# Reading a minibinder interface, substitution by substitution

We start with a 94-residue minibinder whose second and third helices rest against an AFP-like domain-containing protein from the Terrabacteria group. Every structure and binding effect you will see is computed, with nothing measured.

The target: MVEASLGHGRKEPPGSECNTAAIARKSLFAVKDIPMGTMLTEDLIAIKRPGTGLPPAMRPYLVRRILRVDVTAGSVMGMEMFD

The starting design: MARFLISYLRELARIFPNDKVVRNLSQKIIRLLRKLIRNGGRLSRSEIRRLIDYLNLYNIYFDEAADQFADYPRLVAKIRRAIKVIKAELKAQL

Co-folded model of the target and the binder:
């Protein structure tokens, strides 16, 4: 693989239509509807496939953070949801 | 080195435009790094802790999504090195 000029390289997008690695990986999801302003607790965060969101290792960093938006049950957790 | 990290994170975001973790975490870090530069290398204690937290999260993400970043080892190494230096400088302010 050639260096930074490699913007040319993969015409195939990373995690192409296969997204196989993301499908096999797990990520963090909301267990239930969580209103804005709620302090996250471990029981509000589930680990499940597909791995389209935050990796499970980040779960301890989300606990005690306060949501800045309403989150629907089953939604994938993202950095945009809190500060 | 804060300017270097900003440049590297912007490059990473251009390579992975659809990775929301890269985009959002980089944006949070860049905002604080720009403030760090404006303030002559200083941030409040709470801002320092928050920036260190985001920098640690990036290292975790690199580890957990290593397959995605496998084609860009030099850029990832540059980012990890910059994170290490900046964290040390920030901790000295605490």
């Amino acid at each position: 693989m050639v260096e930074a000029s490699l913007g040319h390289g993969r015409k195939e997008p990373p995690g192409s239509e296969c997204n196989t690695a993301a499908i096999a990986r797990k990520s963090l999801f909301a267990v239930k509807d969580i209103p804005m302003g709620t302090m996250l607790t471990e029981d509000l965060i589930a680990i499940k496939r597909p791995g389209t969101g935050l990796p499970p290792a980040m779960r301890p960093y989300l606990v005690r953070r306060i949501l800045r938006v309403d989150v629907t049950a089953g939604s994938v957790m993202g950095m945009e949801m809190f500060d | 080195m804060a300017r270097f990290l900003i440049s590297y994170l912007r490059e990473l975001a251009r390579i992975f435009p659809n990775d929301k973790v890269v985009r959002n975490l980089s944006q949070k870090i860049i905002r604080l790094l720009r403030k760090l530069i404006r303030n002559g290398g200083r941030l409040s204690r709470s801002e320092i802790r928050r920036l260190i937290d985001y920098l640690n999260l990036y290292n975790i993400y690199f580890d957990e999504a290593a397959d995605q970043f496998a084609d860009y080892p030099r850029l990832v190494a540059k980012i990890r090195r910059a994170i290490k230096v900046i964290k040390a400088e920030l901790k000295a302010q605490l």

From helix 2, binder V21 touches target L54, while binder N24, L25 and K28 meet the target's tail around M79, E80 and F82. Helix 3 lays binder Y54, L57, I60 and Y61 across a largely hydrophobic patch made of target P55, A57, M58, Y61 and M79. On either side, binder D53 and D67 form salt bridges with target R65 and R25, respectively.

All substitutions are in the binder, and we compare each mutant with the parent sequence, the best design so far.

## 1. Positions 28 and 57

We change K to E at position 28 and L to Y at position 57. Both old residues touch target M79; the lysine also hydrogen-bonds to target F82's backbone, and the leucine meets target M58 and Y61. The mutant comes out behind in the prediction, with no reliable placement. Charge reversal or added bulk could be responsible.

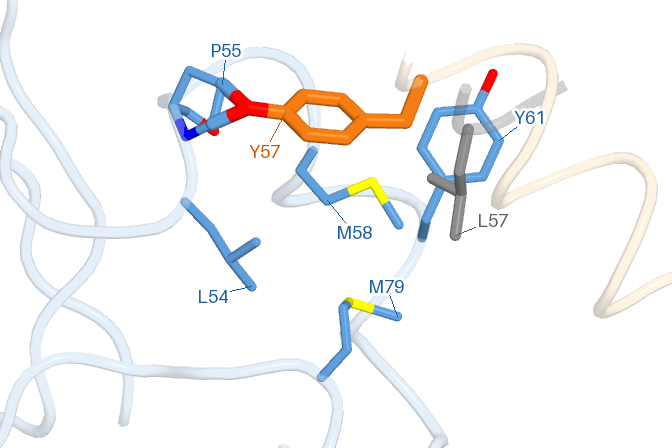
L to Y at position 57 near target M58, Y61 and M79, with the old side chain gray, the new orange and target residues blue. The close-ups each come from a single predicted structure, whose polar contacts are dashed; the discussion ignores those that don't recur across predictions.

## 2. Position 57

Next comes L to M at position 57, against target M58, Y61 and M79. This is predicted to improve binding greatly, and becomes the parent sequence. Methionine keeps those neighbors, and binder Y61 gains target M58, although the bridge to target R25 goes. A flexible, unbranched chain probably fits this patch more comfortably.

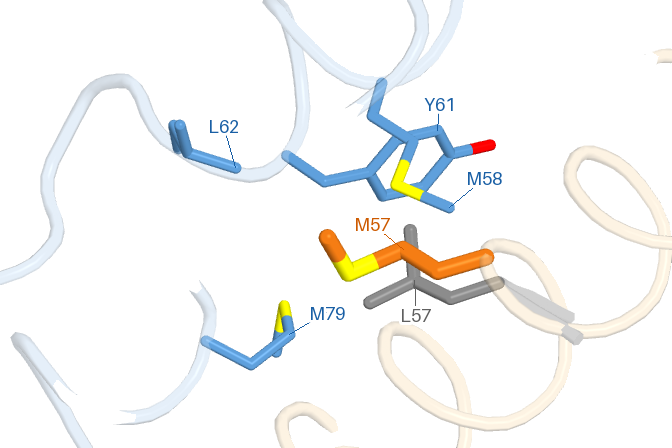
L to M at position 57, with target M58, Y61, L62 and M79.

## 3. Positions 57 and 60

We combine M to L at position 57 with I to Q at position 60. Both old residues touch target M58 and Y61. By the model, this mutant is far less likely to bind, and its placement is uncertain. Restoring leucine could explain that alone, so glutamine's effect stays unknown.

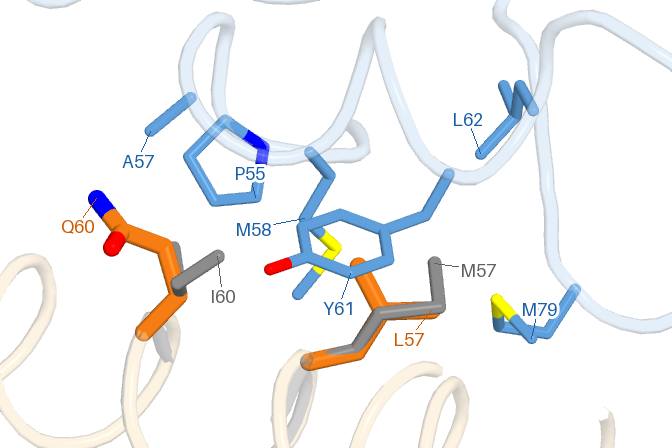
M to L at position 57 and I to Q at position 60, overlaid on the parent's pose near target M58 and Y61.

## 4. Positions 24 and 25

Here we have N to Y at position 24 and L to V at position 25. The asparagine hydrogen-bonds to target E80; the leucine touches target M79. The pair is computed to be strongly unfavorable. Both newcomers touch M79, but the hydrogen bond disappears, the binder shifts, and its V21 leaves target L54. Either size change could disturb helix 2's seating.

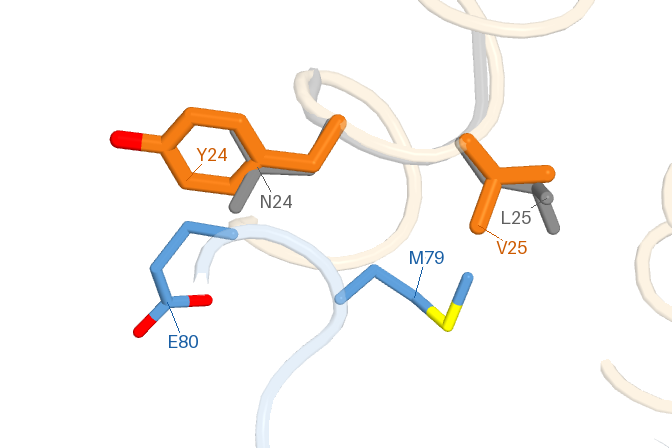
N to Y at position 24 and L to V at position 25, beside target M79 and E80.

## 5. Position 54

Now take Y to R at position 54, where tyrosine touches target M79 and D83 and hydrogen-bonds to D83's backbone. The substitution is predicted to impair binding. Arginine keeps the bond, and the bridge to target R25 returns, but the tyrosine's packing is gone. The ring itself seems to matter.

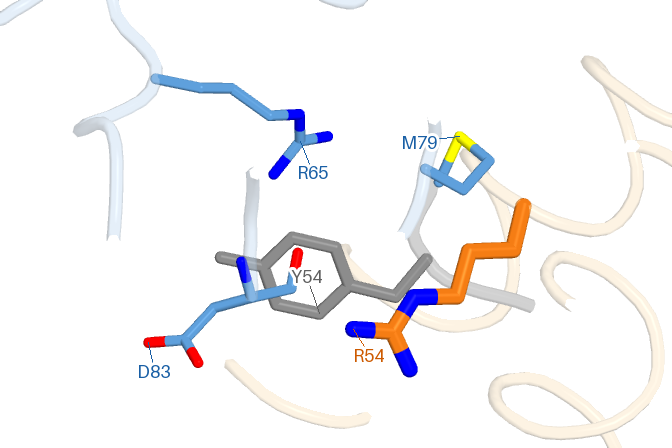
Y to R at position 54, with target R65, M79 and D83.

## 6. Position 28

With K to M at position 28, we replace a lysine that now hydrogen-bonds to the backbone of target M79 and F82. The prediction puts this mutant behind. Methionine touches M79 but cannot donate those bonds, and binder Y54 releases target D83. A donor here probably steadies the target's tail.

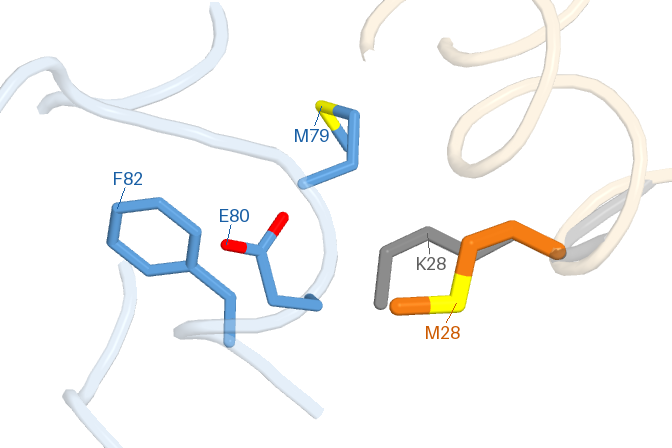
K to M at position 28, near target M79 and F82.

## 7. Position 57

What about M to S at position 57, amid target M58, Y61 and M79? Binding becomes far less likely, by the model, which finds no dependable arrangement. Small, polar serine presumably leaves the hydrophobic patch unfilled.

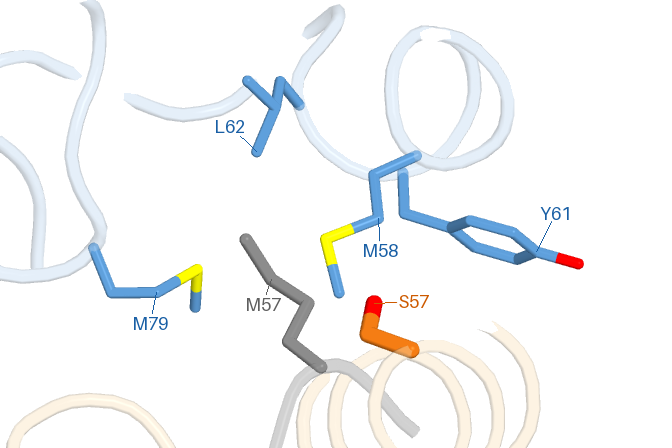
M to S at position 57, facing target M58, Y61 and M79.

## 8. Positions 28 and 61

We pair K to R at position 28 with Y to I at position 61. The lysine bonds to the target's tail; the tyrosine covers target P55 and M58. This mutant falls far behind in the prediction. Those contacts survive, but arginine sits near the positive target R68. Repulsion or the missing ring may contribute; the contacts do not settle it.

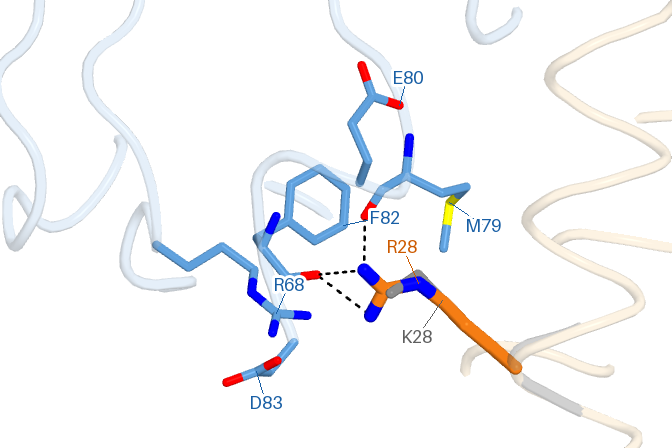
K to R at position 28, with target R68, M79, F82 and D83.

## 9. Positions 53 and 56

Consider D to E at position 53 and N to H at position 56. Both old residues touch target Y61, and the aspartate pairs with target R65. Predicted binding is essentially unchanged, so the parent sequence stays. The salt bridge is lost while histidine gains a hydrogen bond to target Y61, perhaps an even trade.

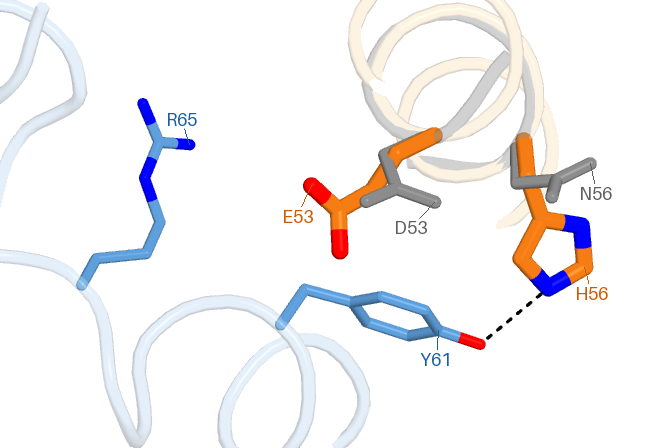
D to E at position 53 and N to H at position 56, near target Y61 and R65.

## 10. Positions 28 and 65

This mutant carries K to H at position 28 and A to H at position 65. The lysine holds the tail's backbone, while the alanine only grazes target R25. It comes out ahead in the prediction and becomes the parent sequence. Binder H28 keeps the backbone bonds and adds target D83. Binder H65 lies against R25, whose salt bridge returns, and binder M57 reaches target L62. Either histidine might be helping.

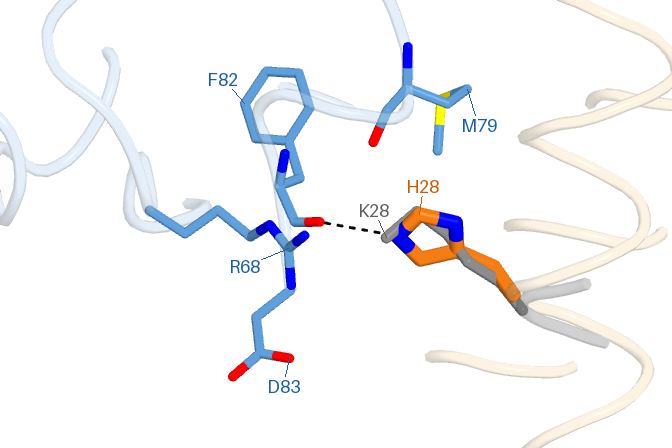
K to H at position 28, beside target M79, F82 and D83.

## 11. Position 28

We now apply H to K at position 28, replacing the ring against target M79 and D83. The computed outcome is about level, and histidine stays. Lysine makes the same backbone bonds, despite lying near target R68. Since this mutant retains binder H65, that residue probably supplies most of the previous gain.

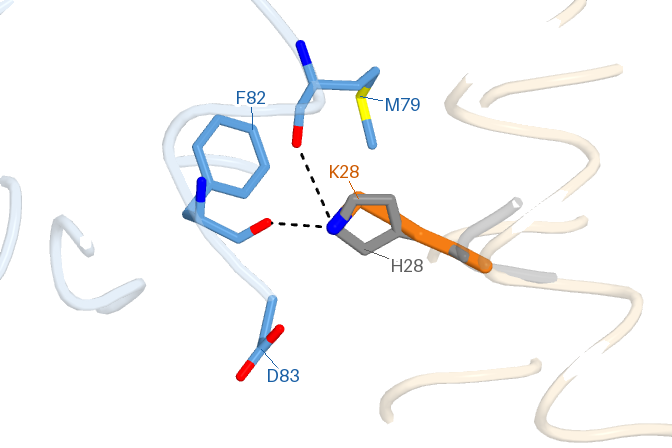
H to K at position 28, with target M79, F82 and D83.

## 12. Position 31

Further along helix 2 is R to Y at position 31, where arginine hydrogen-bonds to target D83's backbone. This is computed to be unfavorable. Tyrosine finds no lasting contact, suggesting that arginine's reach and charge suit the target's acidic end.

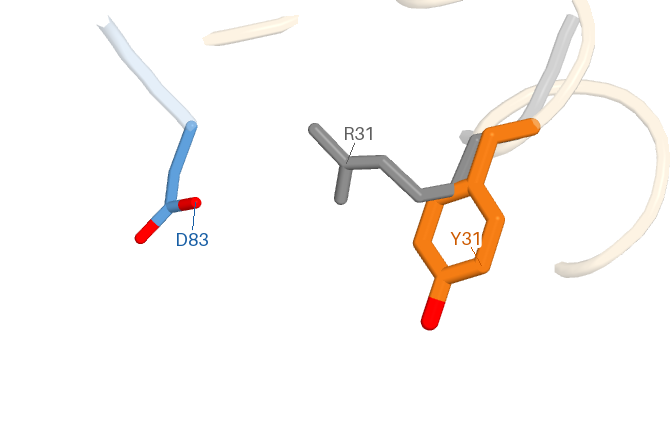
R to Y at position 31, near target D83.

## 13. Position 28

Take H to F at position 28, where histidine bonds to the backbone of target M79 and F82. The model makes this mutant less likely to bind. Phenylalanine touches both residues without bonding, and binder N24 loses its bond to target E80. As with methionine, packing apparently cannot replace a donor.

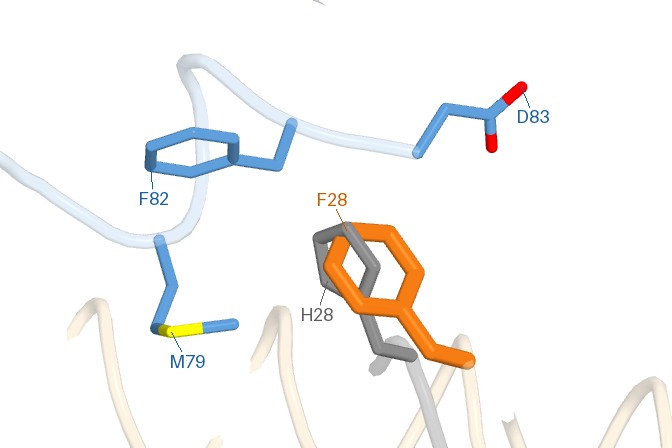
H to F at position 28, against target M79, F82 and D83.

## 14. Position 64

We turn to E to K at position 64. The glutamate touches target P55, and its backbone hydrogen-bonds to target R25. The substitution is predicted to impair binding severely, and no trustworthy complex emerges. Lysine has the same backbone, so a positive charge near R25 is the likelier problem.

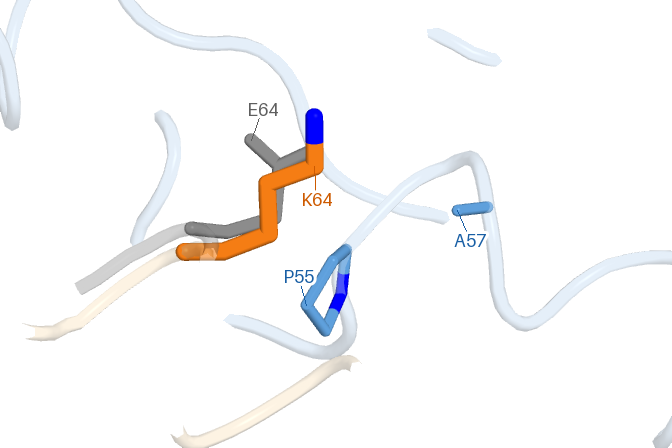
E to K at position 64, near target P55 and A57.

## 15. Positions 60 and 67

Here I to F at position 60 accompanies D to G at position 67. The isoleucine nestles among target P55, A57, M58 and Y61; the aspartate pairs with target R25. The combination is computed to be highly unfavorable, leaving the docking unresolved. Phenylalanine may crowd the patch, while glycine removes a charge and may loosen the helix.

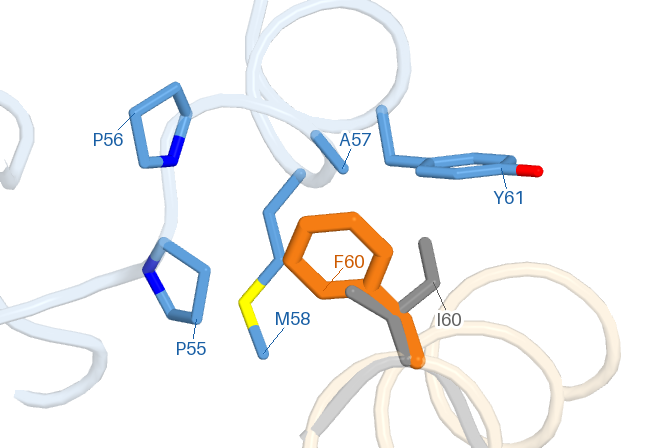
I to F at position 60, overlaid on the parent's pose by target P55, A57, M58 and Y61.

## 16. Positions 50 and 54

Next are R to L at position 50 and Y to L at position 54. The arginine sits near like-charged target R65; the tyrosine touches target M79 and bonds to target D83's backbone. The mutant lands far behind in the prediction, without a convincing fit. Losing the tyrosine may outweigh any relief from repulsion.

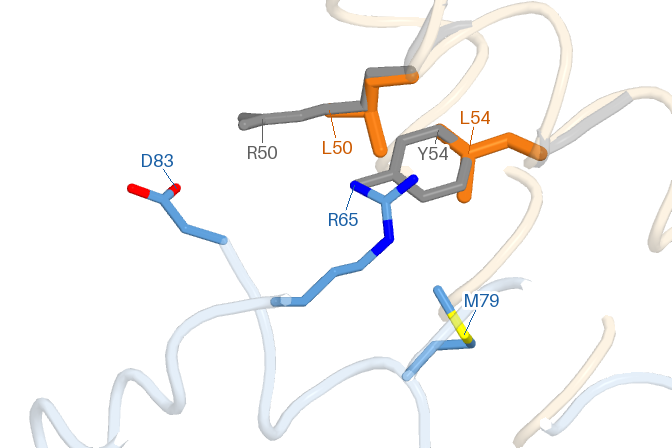
R to L at position 50 and Y to L at position 54, overlaid on the parent's pose near target R65, M79 and D83.

## 17. Positions 51 and 67

We make L to A at position 51 and D to E at position 67. The leucine has no consistent target contact; the aspartate pairs with target R25. Together they are predicted to improve binding, giving a new parent sequence. Glutamate keeps the bridge, alanine stays off the target, and binder Y54 regains packing against target D83. Glutamate's reach or alanine's preference for helices could help, but we cannot separate them.

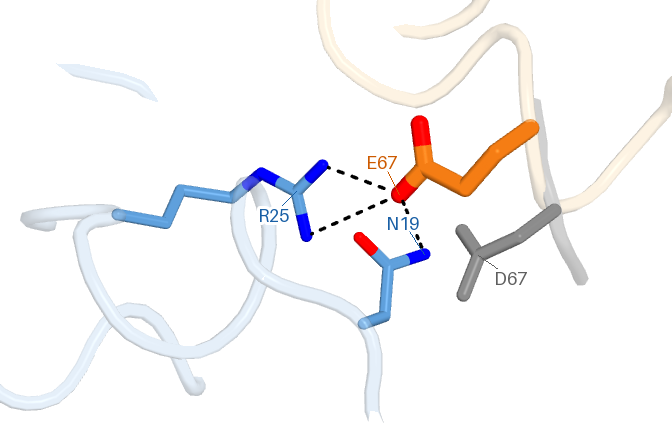
D to E at position 67, with target N19 and R25.

## 18. Positions 60 and 65

Now come I to Y at position 60 and H to W at position 65. The isoleucine touches target A57, M58 and Y61; the histidine touches target R25. By the model, binding is much less likely, and the binder has no clear resting place. Either larger ring might overfill its site.

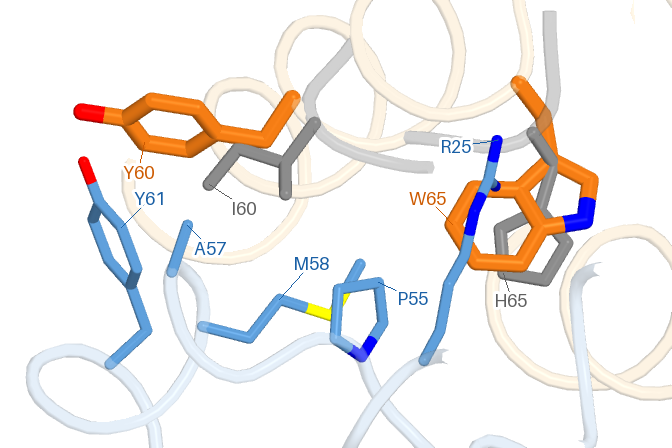
I to Y at position 60 and H to W at position 65, near target R25, A57, M58 and Y61.

## 19. Positions 24 and 54

We combine N to W at position 24 with Y to F at position 54. Both old residues touch target M79, and they bond to target E80 and D83, respectively. The prediction places this mutant far behind. Tryptophan bonds to the backbone of target M79 and F82, while binder H28 loses its M79 bond and binder V21 and L25 lose their packing. Phenylalanine meets target R65 instead. Added bulk or the missing hydroxyl may unsettle the tail.

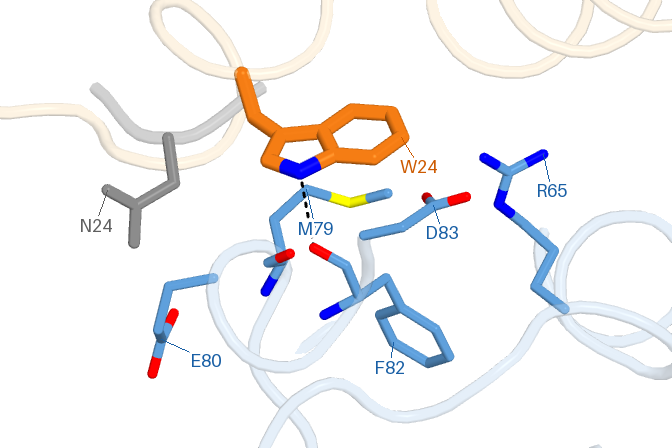
N to W at position 24, beside target M79, E80 and F82.

## What this target wants

The best design comes from mutants 2, 10 and 17. It carries H28, A51, M57, H65 and E67, and is far ahead of the start in the prediction, with a confidently modelled interface.

Its sequence: MARFLISYLRELARIFPNDKVVRNLSQHIIRLLRKLIRNGGRLSRSEIRRAIDYLNMYNIYFDEHAEQFADYPRLVAKIRRAIKVIKAELKAQL

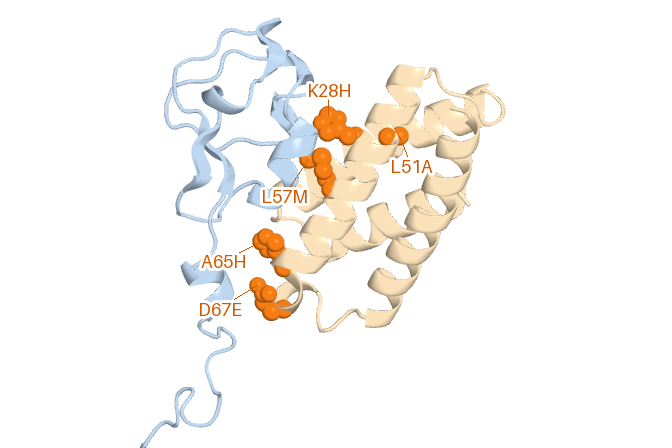
The final complex, target pale blue and binder pale orange, with side chains that differ from the start as orange spheres.

The predictions favor a hydrophobic center: flexible methionine at binder position 57 against target M58, Y61, L62 and M79, supported by binder I60 and Y61. Along the target's tail they favor hydrogen-bond donors, namely histidine or lysine at binder position 28, arginine at 31 and tyrosine at 54, whose ring also packs. Near target R25 they favor histidine at binder position 65 and acidic residues at 64 and 67.

They disfavor serine or leucine at binder position 57, nonpolar replacements at 28, and lysine at 64. Large rings at binder positions 24 and 60 also look risky, though we see them only alongside other substitutions.